Minibinder variants against N-(5'-phosphoribosyl)anthranilate isomerase from Acetobacteraceae

Target sequence: MTARRIGIKICGLTKPADVDACVRHGADWIGLVFHPASPRYVTPDAAASLCRAAPSHAAGGPRRVALLVKPDDALVDAVCDILQPDILQLYDAPERITAIGRRTGLPIWAAIGISEKSDLPRTADTQGLVIEAKAPREAGRPGGNGLTFDWSILTGWHAPAPWLLAGGLTPDNVADALRASGALAVDVSSGVETAPGEKSPALIARFIDEARRHLNPLA

Starting binder, 68 residues: DDDDSDDSAESYFRLVAQMAKRLPNPEDRKKYLEYYMDLFFKKNGIRDEEERRRIRRRFLRLARKELQ

Co-folded model of the target and the binder:
């Protein structure tokens, strides 16, 4: 029917049924969170077990994104060796992000918190960006805090790398977010949950459907 | 053991292509690809025309595969 569709990342997966929903509904990326303060935290072994239920990207499954917050090298190595992610999404200082990229050889997505237009990056040292609402002061966890920002801030922004829109997205608002921001891909975590860390296969399906129905018309 | 073995550049171009295919208008896709290709040349100080042509061919090959 259609060859064009919005890119979809579902982040913070902890249960096999939710990974299955991501596969069934054609998510492009699935996210695993390795930050202990997160309600979505998984160990490297648990993440590997979850992902064994899904086809690899080469076999048609979603790419694996490992989310790391100020990790030490031991954690980076454990995640890479045990999960074998396709991408690292990093919350860290620029020099640390560069070092991790060199150490692992993996593509890096940098997460950037936005509250106003001046927060938008003009340069990027990574392959991709995740643009999200700035976390409240010292929230102690990456993303998934349910906050949105004024998406019209992104109008006229000359993005220095390809990017995904994140932060407070839900099945009810994703179509508006896509229209206002011009994003070609979205990243959702709490907006497809019934409680922190508890994903809903039905909300995942609805989110993907809403994102793809409104911005992927028949040519 | 240098520039051509840098998986970082291929990862960048693959993501660019993956995003470009989301654009329904072919002219918008072309502009999107050209924008990020030019950014890559500027960021990496690549001014040699032969090198730019080589990279452009490789990038366009990746983009064609993603657009299929």
């Amino acid at each position: 029917m259609t060859a064009r569709r919005i890119g979809i990342k579902i982040c913070g997966l902890t249960k096999p049924a939710d990974v299955d929903a991501c596969v069934r509904h054609g998510a492009d990326w699935i996210g695993l969170v390795f930050h202990p303060a997160s309600p979505r935290y998984v160990t490297p072994d648990a993440a590997a077990s979850l992902c064994r239920a899904a086809p690899s990207h080469a076999a048609g499954g979603p790419r694996r994104v490992a989310l790391l917050v100020k990790p030490d090298d031991a954690l980076v190595d454990a995640v890479c060796d045990i999960l074998q992610p396709d991408i690292l999404q990093l919350y860290d200082a620029p020099e640390r992000i560069t070092a991790i990229g060199r150490r692992t050889g993996l593509p890096i997505w940098a997460a950037i918190g936005i509250s106003e237009k001046s927060d938008l990056p003009r340069t990027a040292d990574t392959q991709g960006l995740v643009i999200e609402a700035k976390a409240p002061r010292e929230a102690g966890r990456p993303g998934g805090n349910g906050l949105t920002f004024d998406w019209s801030i992104l109008t006229g922004w000359h993005a220095p790398a390809p990017w995904l829109l994140a932060g407070g997205l839900t099945p009810d608002n994703v179509a508006d977010a896509l229209r206002a921001s011009g994003a070609l891909a979205v990243d959702v975590s709490s907006g497809v949950e019934t409680a922190p860390g508890e994903k809903s296969p039905a909300l995942i399906a609805r989110f993907i459907d809403e994102a793809r129905r409104h911005l992927n018309p028949l040519a | 053991d240098d520039d051509d073995s840098d998986d970082s550049a291929e990862s960048y171009f693959r993501l660019v292509a993956q995003m470009a295919k989301r654009l329904p208008n072919p002219e918008d896709r072309k502009k999107y690809l050209e924008y990020y290709m030019d950014l890559f040349f500027k960021k990496n100080g690549i001014r040699d025309e032969e090198e730019r042509r080589r990279i452009r061919r490789r990038f366009l090959r990746l983009a064609r595969k993603e657009l299929q």

The site spans target strand residues, including Gly7, Trp29, Trp109 and Ala185, and nearby loops carrying Arg4 to Ile6, Asp28, Pro107, Gln127, Ala159 to Pro162 and Leu184. The binder meets it mainly with its first two helices and the loop between them. All structures and effects reported here are computed, not measured.

Variant 1. The change is leucine 15 to phenylalanine, in the binder's first helix. Per the model, binding moves upward relative to the starting design. Leu15 rests against target Trp109 and Pro162; Phe15 keeps both and also reaches Gly128. A broad ring plausibly fills the space over this glycine better, although a few neighbouring contacts are lost. This variant becomes the current lead.

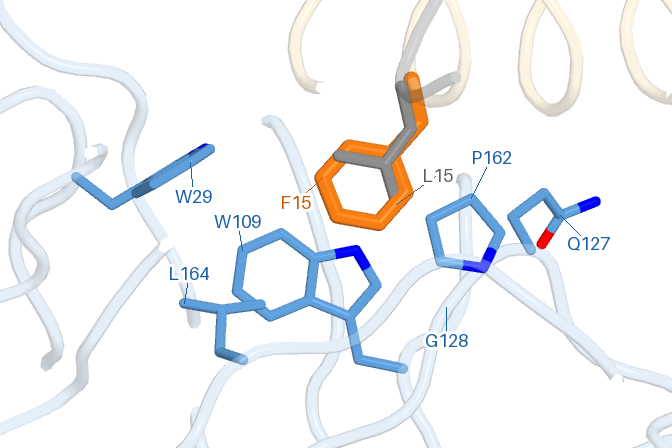
Leucine 15 to phenylalanine near target Trp109, Gly128 and Pro162, with the old side chain gray, the new one orange and target residues blue. Throughout, dashed lines are the polar contacts of just the one model drawn; the description keeps to bonds found in a majority of the models.

Variant 2. If tyrosine 35 to histidine is applied to the second helix, binding is predicted to go down. Both side chains hydrogen-bond to the backbone of target Ala159, so the contacts do not explain the loss. Tyr35 stays.

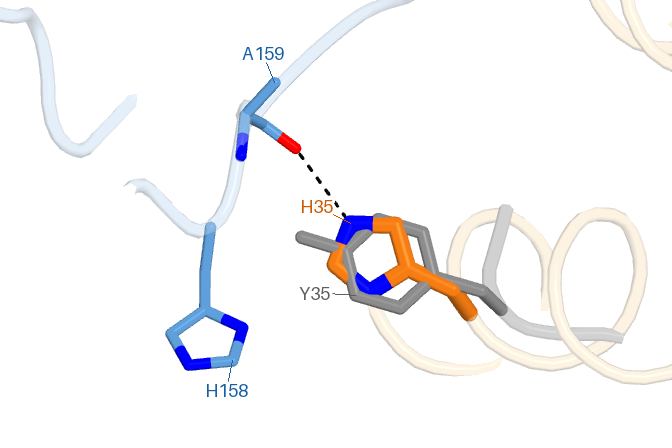
Tyrosine 35 to histidine, beside target His158 and Ala159.

Variant 3. With tyrosine 36 to phenylalanine, also in the second helix, modelled binding stays about level. The hydrogen bond to the backbone of target Ala161 goes, while the ring still lies against Ala161 and Pro162. The hydroxyl therefore seems dispensable. The current lead is unchanged.

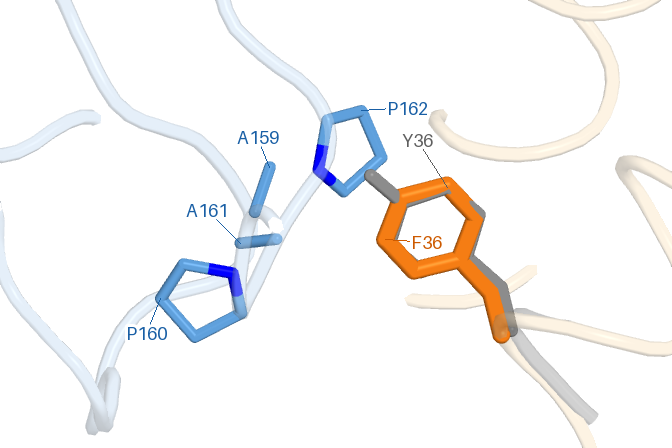
Tyrosine 36 to phenylalanine, beside target Ala161 and Pro162.

Variant 4. Methionine 19 to arginine, in the first helix, sharply weakens predicted binding. Met19 sits among target Pro162, Leu184 and Ala185, and with arginine the model cannot place the binder reliably. Burying a charge in this nonpolar patch is the likely cost. Met19 stays.

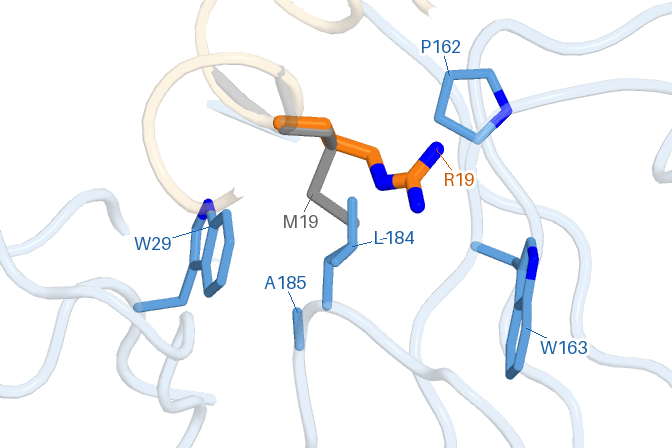
Methionine 19 to arginine, laid onto the earlier design's pose near target Pro162, Leu184 and Ala185.

Variant 5. What leucine 23 to tyrosine produces is essentially unaltered computed binding. This binder loop position keeps its contact with target Leu184, and the ring additionally touches Arg4. There appears to be room for a larger residue but little reward, and Leu23 remains.

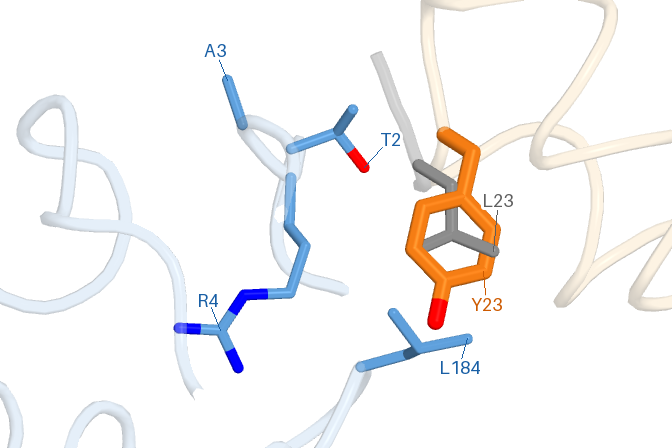
Leucine 23 to tyrosine, near target Arg4 and Leu184.

Variant 6. Proline 24 to tyrosine, leucine 39 to isoleucine and lysine 43 to leucine are tested together. Predicted binding is judged equivalent to the current lead's. In the binder loop, Pro24 has no stable partner, whereas Tyr24 lies along target Ala3 to Arg5, Asn216 and Pro217, hydrogen-bonding to Ala3 and Asn216. In the second helix, Ile39 still meets target Pro160, and Leu43 trades a salt bridge with Asp125 for contact with Thr123. Gains and losses may cancel, or each may be small. None is kept.

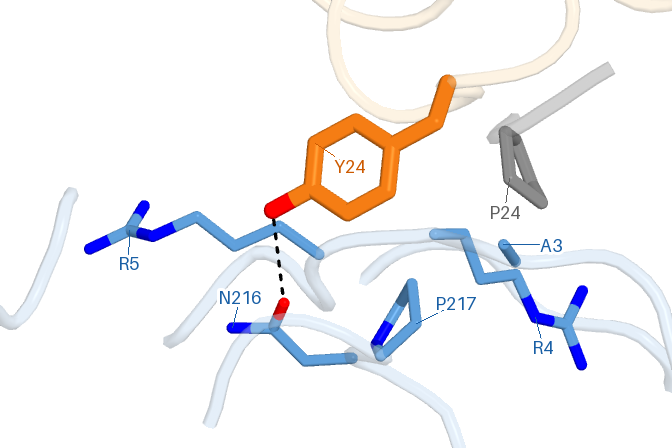
Proline 24 to tyrosine, near target Ala3, Arg4, Arg5, Asn216 and Pro217.

Variant 7. Per the model, binding after tyrosine 12 to valine moves neither clearly up nor down. The smaller residue in the first helix still touches target Gln127, and binder Tyr36 gains a hydrogen bond to the backbone of target Ala159. An aromatic ring seems unnecessary here. The current lead stands.

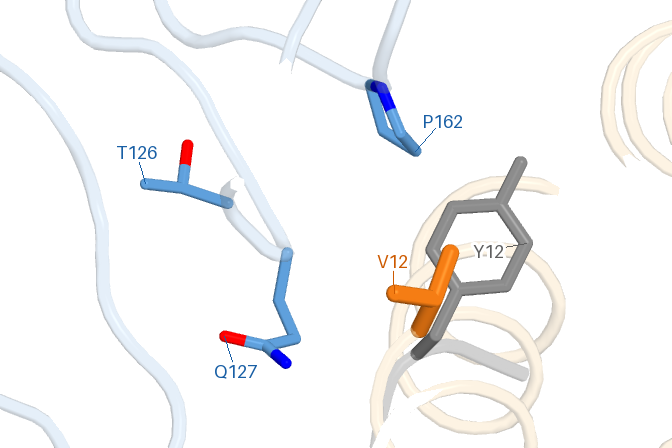
Tyrosine 12 to valine, near target Gln127 and Pro162.

Variant 8. If serine 8 to alanine, tyrosine 12 to leucine and arginine 22 to glutamate are applied to the first helix, binding is expected to fall steeply. Ala8 loses serine's hydrogen bond to target Gln127, while Leu12 keeps contact there and adds Pro162. Glu22 hydrogen-bonds with the target's Arg4 to Ile6 stretch but gives up Gly7 and the salt bridge to Asp28. An acid near that aspartate is a plausible culprit, though it is not tested alone. All are discarded.

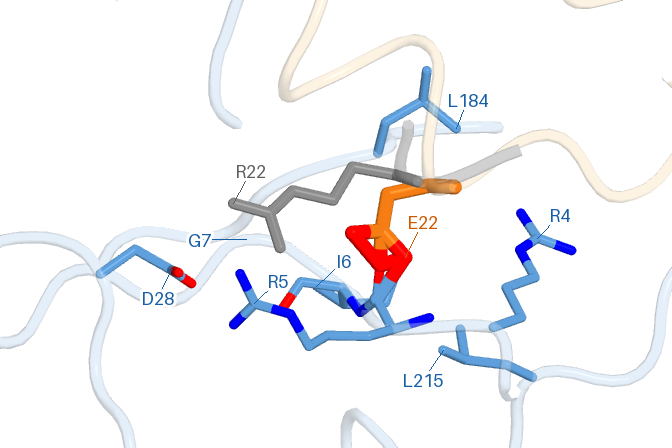
Arginine 22 to glutamate, near target Arg4 to Gly7 and Asp28.

Variant 9. With tyrosine 12 to tryptophan, arginine 22 to tyrosine and leucine 23 to tryptophan, predicted binding drops a long way. Trp12 still touches target Gln127, and Trp23 still touches Leu184. Tyr22 covers target Arg5 to Gly7 and Trp29, with a hydrogen bond to Asp28 replacing the salt bridge. These contacts offer no clear explanation, and no single change can be blamed. The current lead stands.

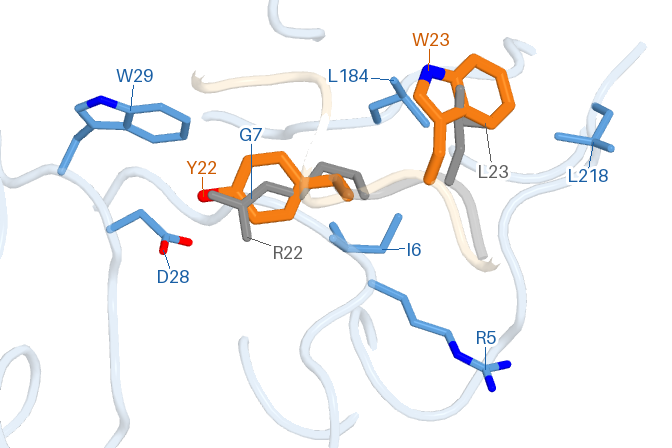
Arginine 22 to tyrosine and leucine 23 to tryptophan, near target Gly7, Asp28, Trp29 and Leu184.

Variant 10. Serine 8 to leucine, glutamine 18 to glutamate and arginine 22 to phenylalanine together have little effect on modelled binding. Leu8 only grazes target Gln127, and Glu18, in the first helix, forms a salt bridge with target Arg63. Phe22 spreads over target Arg5 to Gly7, Asp28 and Trp29. The Asp28 salt bridge is thus replaceable in this combination, perhaps through ring packing or the new charge pair. The changes are not kept.

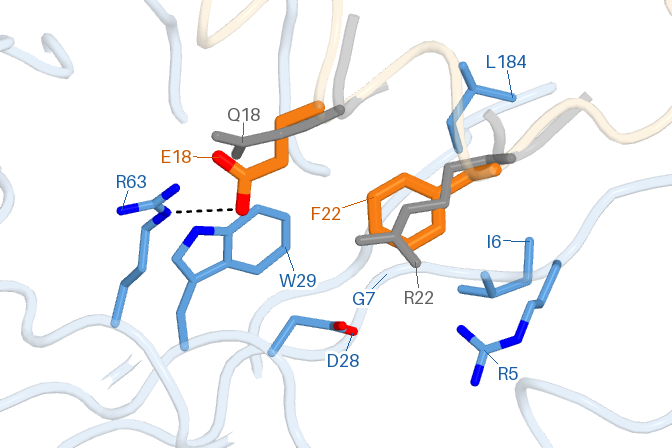
Arginine 22 to phenylalanine and glutamine 18 to glutamate, near target Gly7, Asp28, Trp29 and Arg63.

Variant 11. What serine 11 to leucine, leucine 39 to threonine and asparagine 44 to arginine produce is tighter predicted binding. In the first helix, Leu11 keeps serine's contacts with target Pro107 and Gln127 and adds Leu106. Thr39 stays against target Pro160, and position 44 in the second helix has no lasting target contact before or after. Added nonpolar packing at position 11 is a reasonable guess, but the gain belongs to the set. All three enter the current lead.

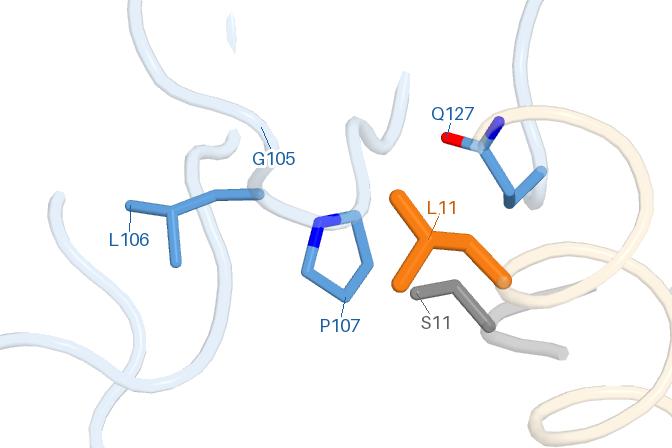
Serine 11 to leucine, near target Leu106, Pro107 and Gln127.

Variant 12. Phenylalanine 15 to isoleucine is compared with the current lead, and its predicted binding is judged much worse. Ile15 keeps target Pro162 but leaves Trp109 and Gly128 for Pro107 and Gln127. Leucine and phenylalanine both reach Trp109, which suggests that isoleucine's shape, branched close to the backbone, fits this spot poorly. Phe15 stays.

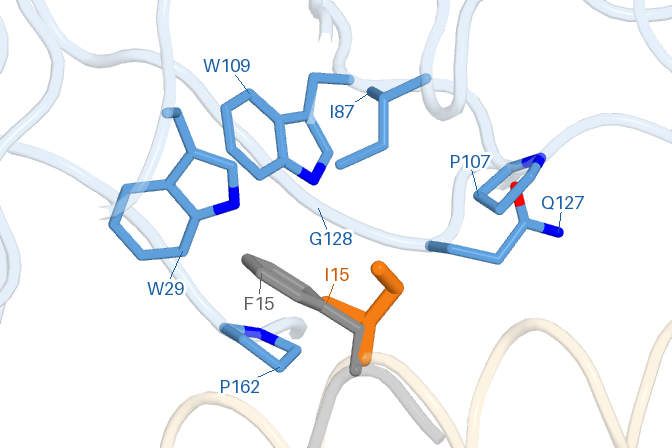
Phenylalanine 15 to isoleucine, near target Pro107, Trp109, Gly128 and Pro162.

Variant 13. Per the model, binding after arginine 22 to valine moves sharply downward. Val22 touches target Arg5, Ile6 and Leu184 but reaches neither Gly7 nor Asp28. Since the Phe22 variant holds level without a positive charge, lost reach may matter as well as the lost salt bridge. Arg22 stays.

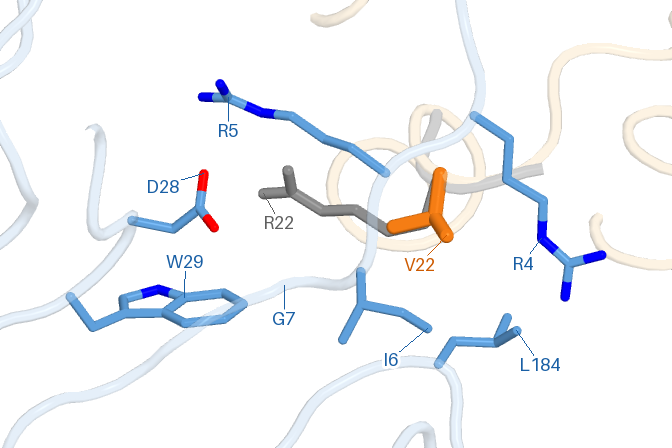
Arginine 22 to valine, near target Arg5, Gly7, Asp28 and Leu184.

Variant 14. If arginine 22 to threonine, leucine 23 to methionine and tyrosine 32 to alanine are applied, binding is predicted to go far down. The model finds no dependable arrangement for the complex, so new contacts cannot be read. Threonine is short like valine, and alanine removes a second-helix ring that rests on target Leu184, as Leu23 does. Either could contribute, and the set is discarded.

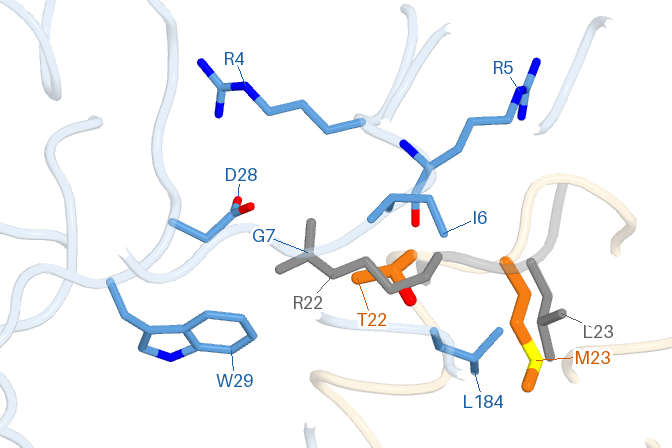
Arginine 22 to threonine and leucine 23 to methionine, laid onto the earlier design's pose near target Gly7, Asp28 and Leu184.

Variant 15. With proline 24 to aspartate, computed binding stays about where it is. Unlike proline, Asp24 settles against target Ala3 and makes a backbone-to-backbone hydrogen bond with it. Contacts with this possibly mobile end of the target seem to add little, as with Tyr24. Pro24 remains.

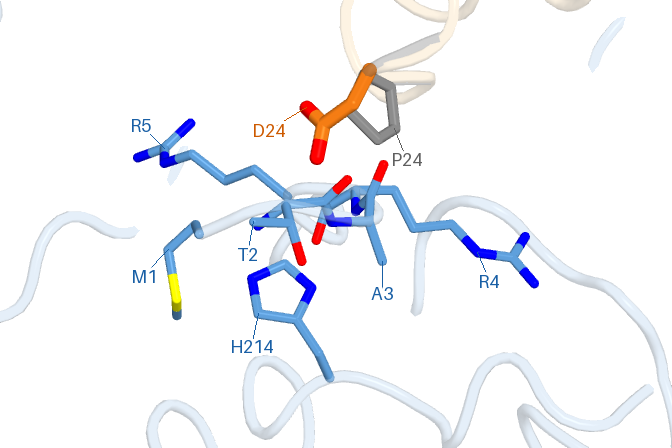
Proline 24 to aspartate, near target Ala3, Arg4 and Arg5.

Variant 16. Methionine 19 to histidine weakens predicted binding. His19 keeps target Pro162 and Leu184 and hydrogen-bonds to the backbone of Trp163, but loses Ala185. Taken with the arginine result, this suggests the patch prefers a nonpolar side chain, even over one that finds a hydrogen bond. Met19 stays.

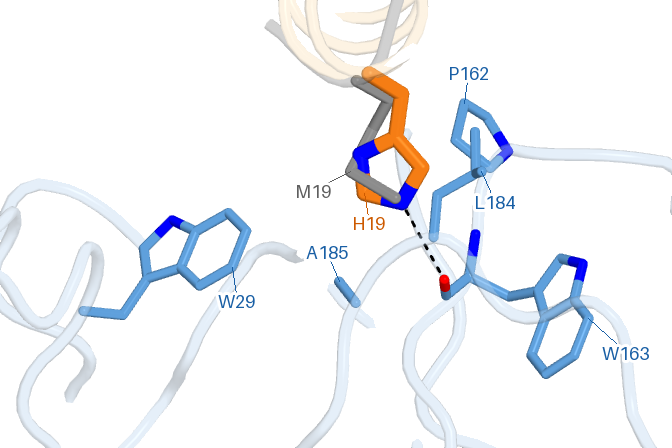
Methionine 19 to histidine, near target Pro162, Trp163, Leu184 and Ala185.

Variant 17. What lysine 43 to asparagine produces is roughly unaltered modelled binding. Lys43 hydrogen-bonds to the backbone of target Ala124 and pairs with Asp125, whereas Asn43 only brushes the area. These polar contacts may be worth little because water competes for them. The current lead is unchanged.

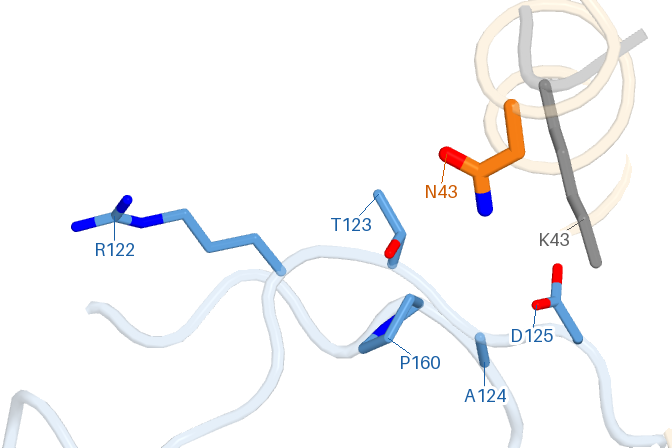
Lysine 43 to asparagine, near target Thr123, Ala124 and Asp125.

Variant 18. Tyrosine 12 to phenylalanine, glutamine 18 to glutamate and glutamate 34 to lysine are tested together. Predicted binding is judged equivalent. Phe12 adds target Ala161 and Pro162 to its Gln127 contact, and Glu18 again pairs with target Arg63. Position 34, in the second helix, has no persistent target contact either way. The new contacts bring no evident net benefit, and none of the changes is kept.

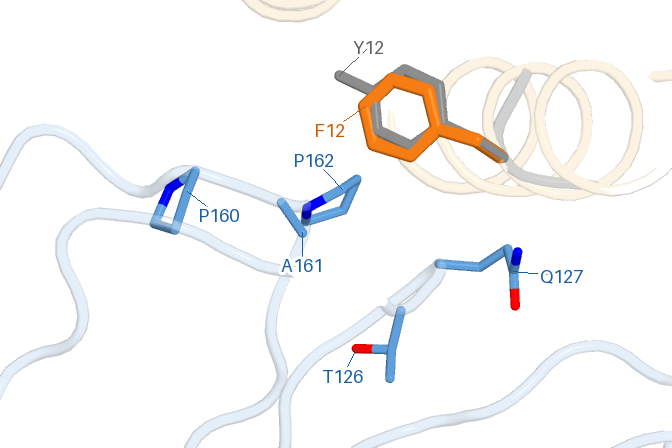
Tyrosine 12 to phenylalanine, near target Gln127, Ala161 and Pro162.

The best design overall is variant 11, carrying serine 11 to leucine, leucine 15 to phenylalanine, leucine 39 to threonine and asparagine 44 to arginine. Its interface is modelled with confidence, and it is predicted to bind far better than the starting design.

Final sequence: DDDDSDDSAELYFRFVAQMAKRLPNPEDRKKYLEYYMDTFFKKRGIRDEEERRRIRRRFLRLARKELQ

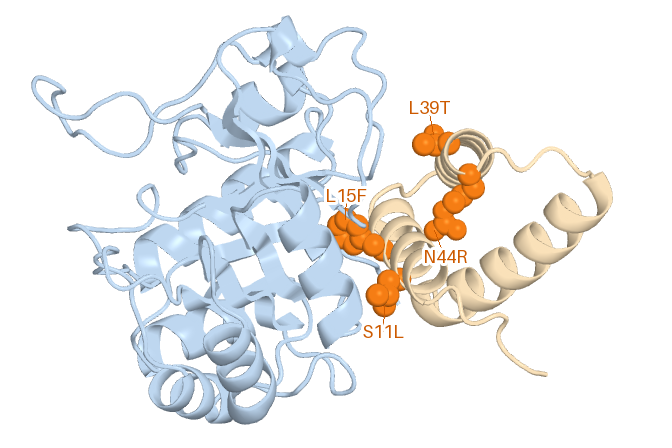
The whole final complex, with the target pale blue, the binder pale orange and side chains that differ from the start as orange spheres.

For this target, the predictions favor an interface carried by binder positions 15, 19 and 22 on the first helix. Position 15 does best with phenylalanine against target Trp109, Gly128 and Pro162. Position 19 suits nonpolar methionine over target Pro162, Leu184 and Ala185. Position 22 suits arginine reaching target Gly7 and Asp28; phenylalanine is tolerated in one combination, though tyrosine in another is not. Tyrosine is preferred to histidine at 35, and leucine at 11 is favored as part of a set with Thr39 and Arg44.

Binder positions 12, 23, 24, 36 and 43 accept the single changes tried, and extra hydrogen bonds or salt bridges do not reliably raise predicted binding. The predictions argue against isoleucine at 15, charged or polar residues at 19, and short or possibly acidic residues at 22.